A glutamate sat midway along an exposed strand of the target, a bacterial FeS-binding protein. An 85-residue minibinder paired its first strand with that edge and laid its first helix against a neighbouring target helix.

Target sequence: MNVARTAVRLTFPGATVNDPVIYQIGKDYRVVTNIRRAELVEDTGWVELDLDGEPSEIDGALEYCKGRGITVEKLPH

Starting binder sequence: SRQREALLEIVETLPELREDARARNEYFKLRIDAFNVEITLEDLNPENGGARVRTYVFSGSAGDQSSIEHYRDALLRFREIRRAQ

All structures and binding outcomes here were computed, and none was measured. Each trial mutated the incumbent, the best binder up to that point.

## Trial 1: R31F

Binder Arg31, on the first strand, formed a salt bridge with that glutamate, target Glu39. Relative to the incumbent, R31F was predicted to be highly detrimental to binding. The variant could not be placed reliably and was dropped. An aromatic ring was probably a poor substitute for a positive charge beside the carboxylate.

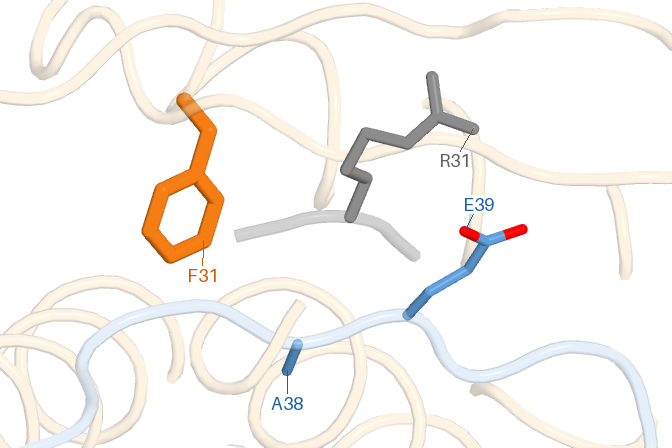
R31F overlaid on the earlier pose, with the old side chain gray, the new one orange, and target Ala38 and Glu39 blue. These views use one predicted model apiece and draw its polar contacts as dashes; the description keeps to bonds found in a majority of the models.

## Trial 2: R4W+E26K+Y27R

Binder Arg4 leaned on target Lys27, binder Glu26 had no steady partner, and binder Tyr27 covered target Val41 and Glu42. The variant was expected to bind far less tightly than the incumbent, which stayed. No dependable model of the complex emerged, so contacts could not identify the cause.

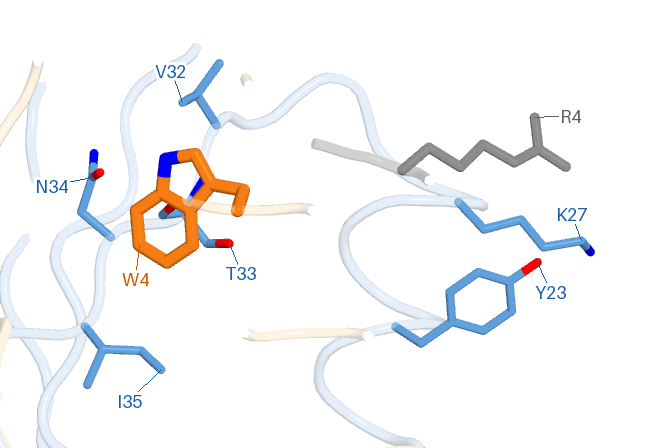
R4W overlaid on the earlier pose, near target Tyr23, Lys27 and Thr33.

## Trial 3: L30I

Binder Leu30 met target Leu40 through both side-chain packing and a backbone hydrogen bond. In this binder, L30I boosted predicted binding and gave a new incumbent. Ile30 kept the hydrogen bond but lost the packing, so contacts did not explain the gain. Beta-branched residues favor strands, and isoleucine may have steadied the pairing geometry.

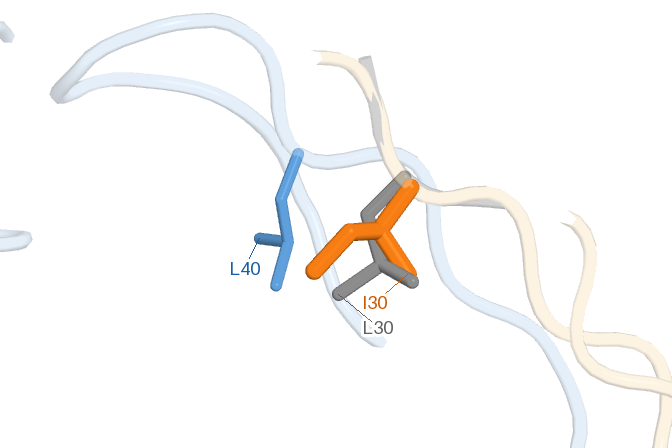
L30I beside target Leu40.

## Trial 4: V11Q+Y27R+A34G

Binder Val11 touched target Pro20 and Tyr23, binder Tyr27 touched target Glu42, and the binder's loop residue Ala34 paired its backbone with target Arg36. With these mutations, modelled binding got better, and all three were carried forward. The replacements kept those contacts, while binder Arg27 also reached target Val41 and the backbone of binder Phe28 gained a hydrogen bond to target Glu42. No mutation could be credited alone.

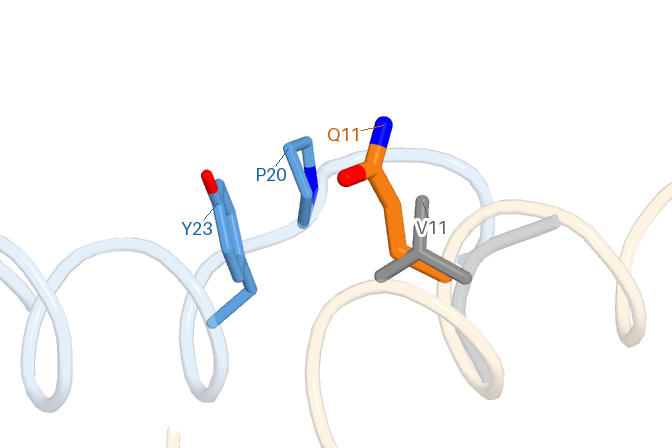
V11Q beside target Pro20 and Tyr23.

## Trial 5: R18M+I32D+Y71W

Binder Arg18 hydrogen-bonded to the backbone of target Glu42. Binder Ile32 and Tyr71 both rested on target Ile35, with Ile32 also meeting target Ala38. The mutations were expected to lower affinity sharply and were discarded. Binder Met18 touched target Glu42 and binder Trp71 kept target Ile35, but binder Asp32 lost it, and the backbone pairing with target Arg36 broke. A carboxylate in that nonpolar spot was a plausible, unisolated cause.

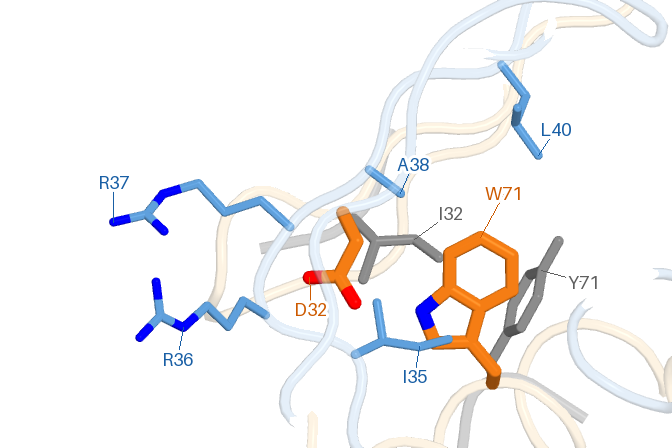
I32D and Y71W near target Ile35, Arg37 and Ala38.

## Trial 6: R18V+R31A+D33T

Binder Arg18 bonded to the backbone of target Glu42, binder Arg31 paired with target Glu39, and binder Asp33 grazed target Arg36 and Arg37. The combination was likely detrimental to binding, so the incumbent remained. Val18 still touched target Glu42, whereas Ala31 and Thr33 hardly reached the target. Losing the polar contacts of both arginines may have been the cost.

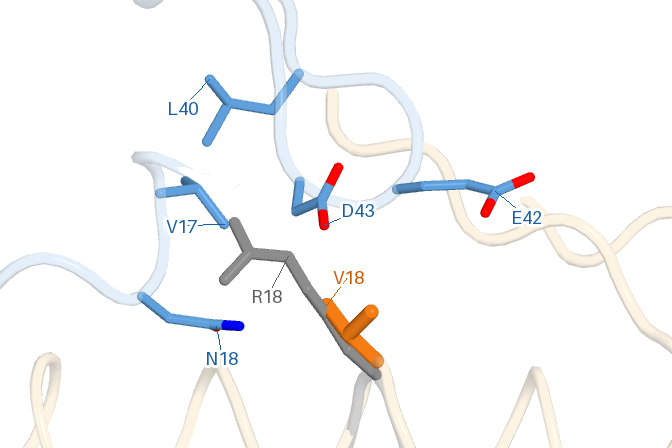
R18V near target Asn18, Glu42 and Asp43.

## Trial 7: R4A+L7F+E26R

Binder Arg4 engaged target Lys27, binder Leu7 nestled against target Ile22 and Tyr23, and binder Glu26 brushed target Glu42. The variant was predicted to bind less tightly and was set aside. Binder Phe7 left target Tyr23 and reached target Ile35, Leu40 and Val47, while the other replacements made little contact. The whole binder shifted, perhaps to accommodate the larger ring.

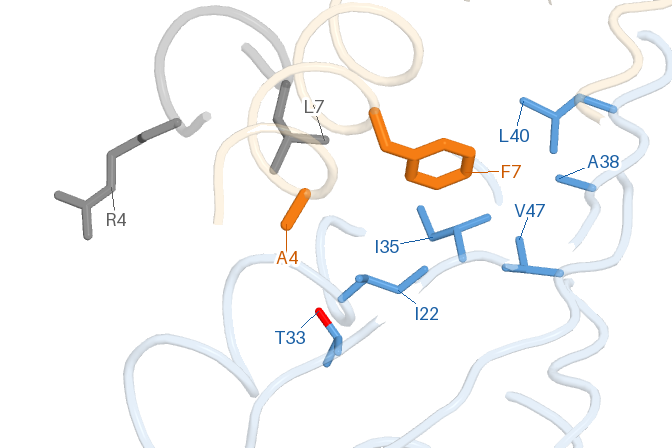
L7F and R4A near target Ile22, Ile35 and Leu40, with the old binder overlaid on the new pose.

## Trial 8: L7V+K29E+I68Q

Binder Leu7 touched target Ile22 and Tyr23, binder Lys29 lay on target Val41 and salt-bridged target Glu39, and binder Ile68, in the second helix, met target Ile35. The mutations did not appreciably alter computed binding, and the incumbent stayed. Binder Val7 kept both partners, Glu29 brought a like charge near target Glu39, and binder Gln68 hydrogen-bonded to the backbone of target Thr33 and Ile35. Gains and penalties may have cancelled.

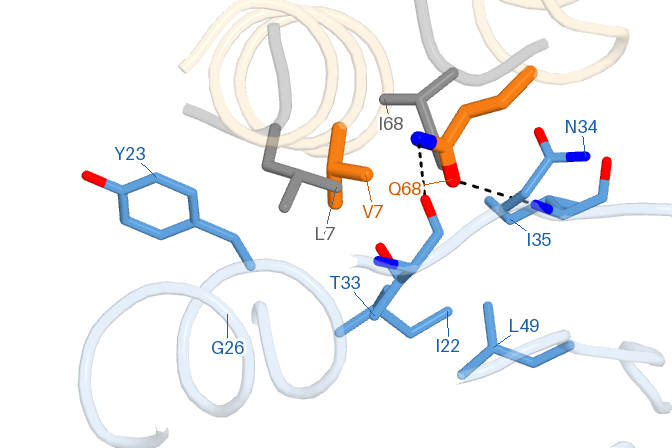
I68Q and L7V near target Ile22, Tyr23, Thr33 and Ile35.

## Trial 9: K29R+S67A+Y71Q

Binder Lys29 paired with target Glu39, binder Ser67 hydrogen-bonded to target Asn34 and Ile35, and binder Tyr71 rested on the latter. Predicted binding stayed about where it was, and nothing was adopted. Binder Arg29 lacked the salt bridge and Ala67 had no steady partner, but Gln71 and Gln11 made new hydrogen bonds to the target backbone, possibly compensating.

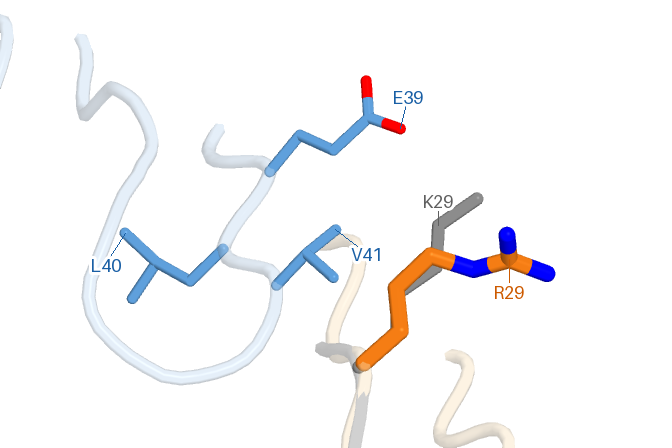
K29R beside target Glu39, Leu40 and Val41.

## Trial 10: R18W+F28L+I68M

Binder Arg18 and Phe28 both hydrogen-bonded to target Glu42, and binder Ile68 touched target Ile35. These mutations were expected to raise affinity, and the variant became the incumbent. Binder Trp18 spread over target Leu40, Val41 and Glu42, and binder Met68 over target Thr33, Asn34 and Ile35, while binder Leu28 made only glancing contact. Broader packing may have outweighed the lost hydrogen bonds.

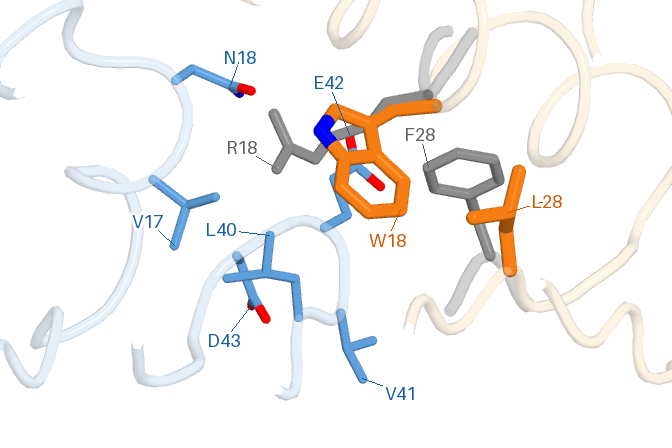
R18W and F28L near target Leu40, Val41 and Glu42.

## Trial 11: K29W+R31N

Binder Lys29 and Arg31 flanked target Glu39, the lysine forming a salt bridge. Relative to the incumbent, the pair of mutations was likely detrimental to binding and was not kept. Binder Trp29 touched only target Val41, and binder Asn31 scarcely reached across. Removing both positive charges probably left the glutamate poorly complemented.

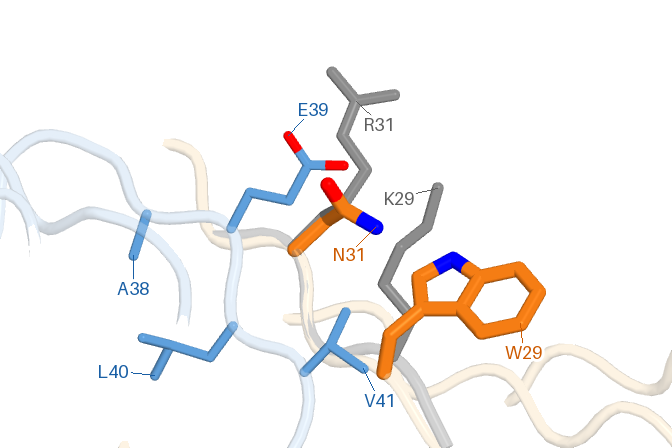
K29W and R31N near target Glu39 and Val41.

## Trial 12: L8Y+K29Y+S67I

Binder Leu8 touched target Tyr23, binder Lys29 paired with target Glu39, and binder Ser67 bonded to the backbone of target Ile35. The variant was expected to bind less tightly, leaving the incumbent in place. Binder Tyr8, Tyr29 and Ile67 lay against target Tyr23, Val41 and Ile35 respectively. That packing apparently did not repay the lost salt bridge and hydrogen bonds.

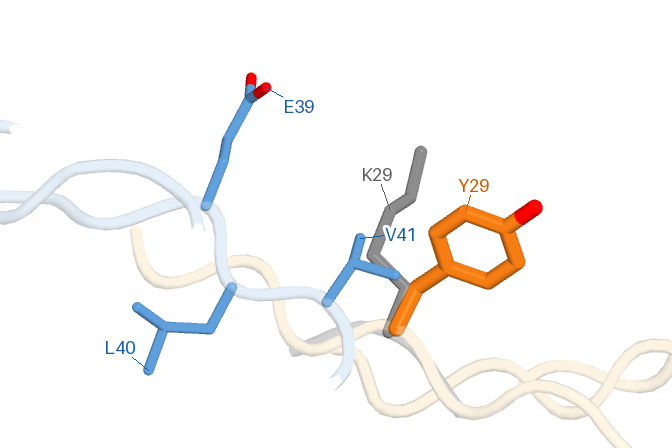
K29Y beside target Glu39 and Val41.

## Trial 13: R31E

Binder Arg31 lay against target Glu39. In this binder, R31E reduced predicted binding and was rejected. Binder Glu31 placed its carboxylate close to the target's, and binder Lys29 lost its packing there. As a lone mutation, this pointed fairly directly to charge repulsion.

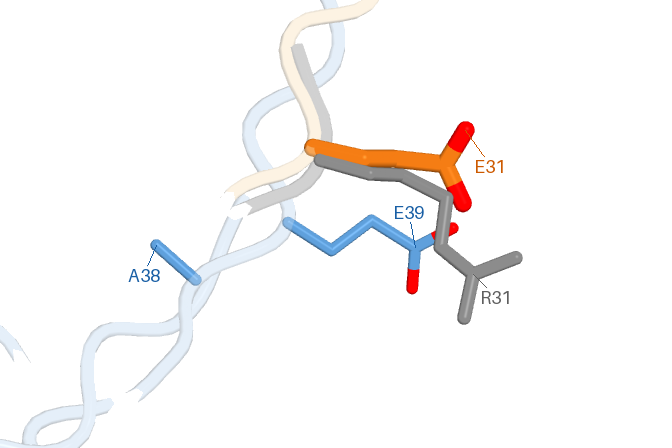
R31E beside target Ala38 and Glu39.

## Trial 14: I10F

Binder Ile10, in the first helix, had no consistent contact with the target. With I10F, modelled binding stayed roughly where it was, and so did the incumbent. Binder Phe10 reached target Leu40, and binder Leu8 and Gln11 gained contacts while Gln3 lost some. The helix seemed to trade one grip for another.

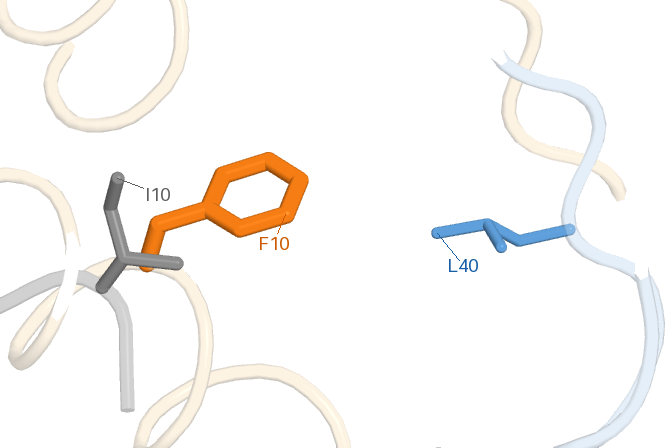
I10F beside target Leu40.

## Trial 15: L8E+R31P

Binder Leu8 rested on target Tyr23, and binder Arg31 on target Glu39. The mutations were expected to lower affinity greatly and were dropped. Both new residues only skimmed the target. Proline lacks a backbone amide hydrogen and may have distorted the strand, while glutamate was probably a poor partner for an aromatic ring.

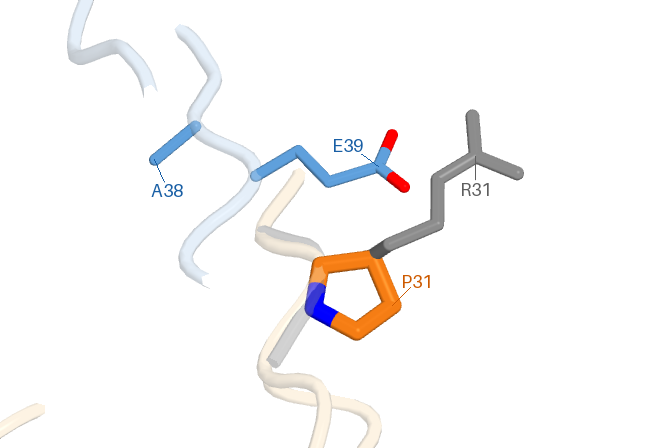
R31P beside target Ala38 and Glu39.

## Trial 16: I10F+W18R

Binder Ile10 still lacked a steady partner, and binder Trp18 covered target Leu40, Val41 and Glu42. The combination was likely beneficial for binding and became the incumbent. The restored binder Arg18 hydrogen-bonded to the backbone of target Glu42 and touched target Asp43, while binder Phe10 made no lasting contact. Because I10F alone had been neutral, arginine probably suited this acidic loop better than tryptophan, although the mutations could have cooperated.

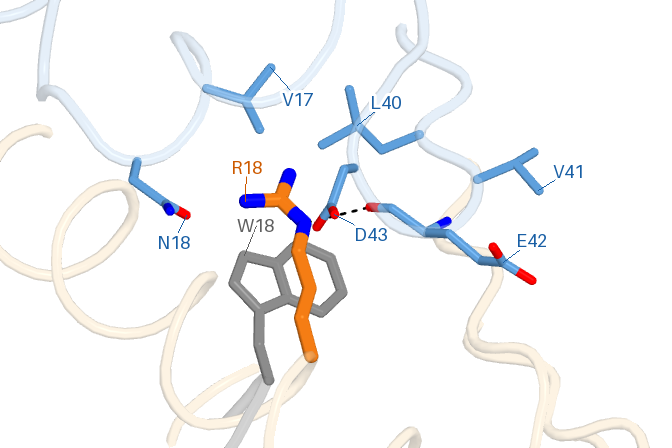
W18R near target Leu40, Glu42 and Asp43.

## Trial 17: L8R+Q11A+M68L

Binder Leu8 touched target Pro20 and Tyr23, binder Gln11 hydrogen-bonded to the backbone of target Ile22 and Tyr23, and binder Met68 met target Ile35. The variant was predicted to bind much less tightly and was discarded. Binder Arg8 kept only the tyrosine, Ala11 could not make the side-chain hydrogen bonds, and Leu68 fell almost out of contact. These losses probably added up.

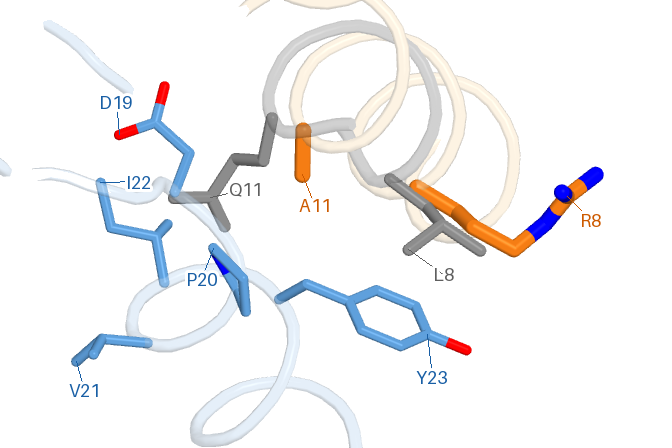
Q11A and L8R near target Pro20, Ile22 and Tyr23.

## Trial 18: P15T+I32R+D33E

Binder Pro15 touched target Asn18, binder Ile32 lay on target Arg37 and Ala38, and binder Asp33 grazed target Arg36 and Arg37. The mutations severely reduced computed binding, and the incumbent stood. No trustworthy arrangement was obtained, so any reason was tentative, but binder Arg32 would have brought bulk and positive charge near the target's arginines.

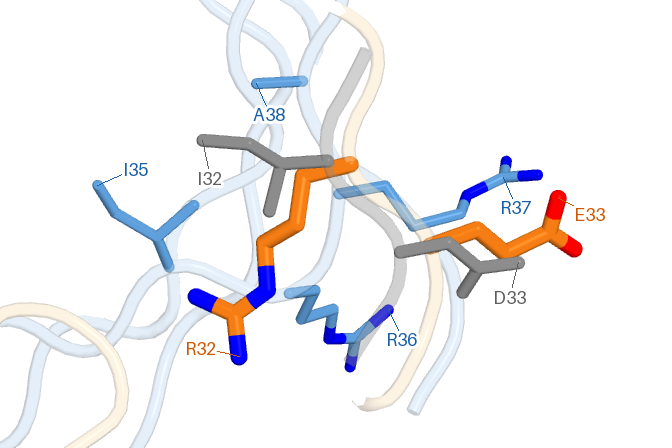
I32R and D33E overlaid on the earlier pose, near target Ile35, Arg36, Arg37 and Ala38.

## Trial 19: L8R+L28F+K29R

Binder Leu8 touched target Pro20 and Tyr23, binder Leu28 paired its backbone with target Glu42, and binder Lys29 lay across target Glu39 and Val41. With these mutations, predicted binding got worse, and the incumbent was retained. Binder Phe28 added a hydrogen bond and Arg29 a salt bridge, but Arg8 lost target Pro20, and other contacts along the binder's first helix disappeared. Looser helix packing may have outweighed the strand's gains.

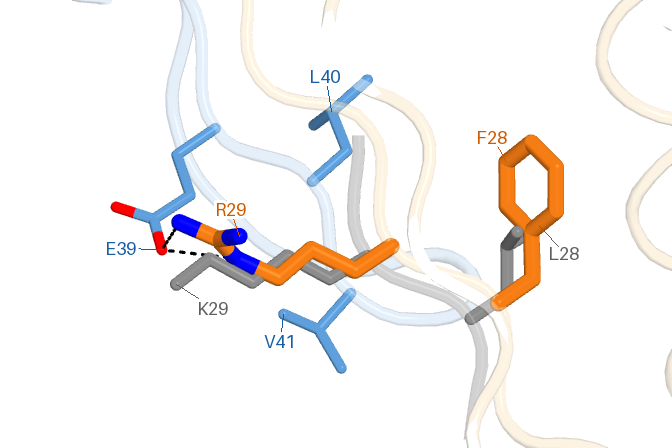
K29R and L28F near target Glu39, Leu40 and Val41.

## The resulting design

The best design overall came from trial 16 and was predicted to bind far better than the start. It carried I10F+V11Q+Y27R+F28L+L30I+A34G+I68M.

Final binder sequence: SRQREALLEFQETLPELREDARARNERLKIRIDGFNVEITLEDLNPENGGARVRTYVFSGSAGDQSSMEHYRDALLRFREIRRAQ

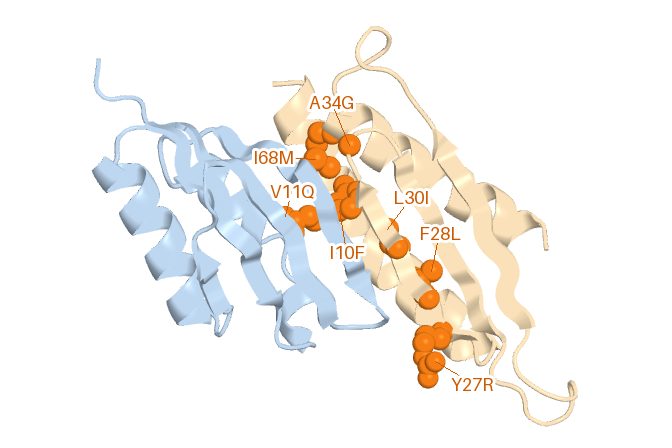
The final complex, with the target pale blue, the binder pale orange, and side chains that differ from the start as orange spheres.

The predictions favored a binder whose backbone at positions 28, 30, 32 and 34 paired with target Glu42, Leu40, Ala38 and Arg36. Single mutations gave the clearest preferences: isoleucine over leucine at binder position 30, and arginine over phenylalanine or glutamate at 31, near target Glu39. Lysine at binder position 29 was retained, although one variant tolerated a charge reversal there.

Evidence elsewhere came from combined mutations and was less certain. It favored binder leucines at 7 and 8 against target Pro20, Ile22 and Tyr23, glutamine at 11 to reach the nearby backbone, and arginine at 18. Binder Arg22 and Arg27 also met the acidic loop of target Glu42 and Asp43, while binder Met68 and Tyr71 covered target Ile35. The predictions argued against charged residues at binder positions 8 and 32, proline in the pairing strand, and removing both positive side chains beside target Glu39.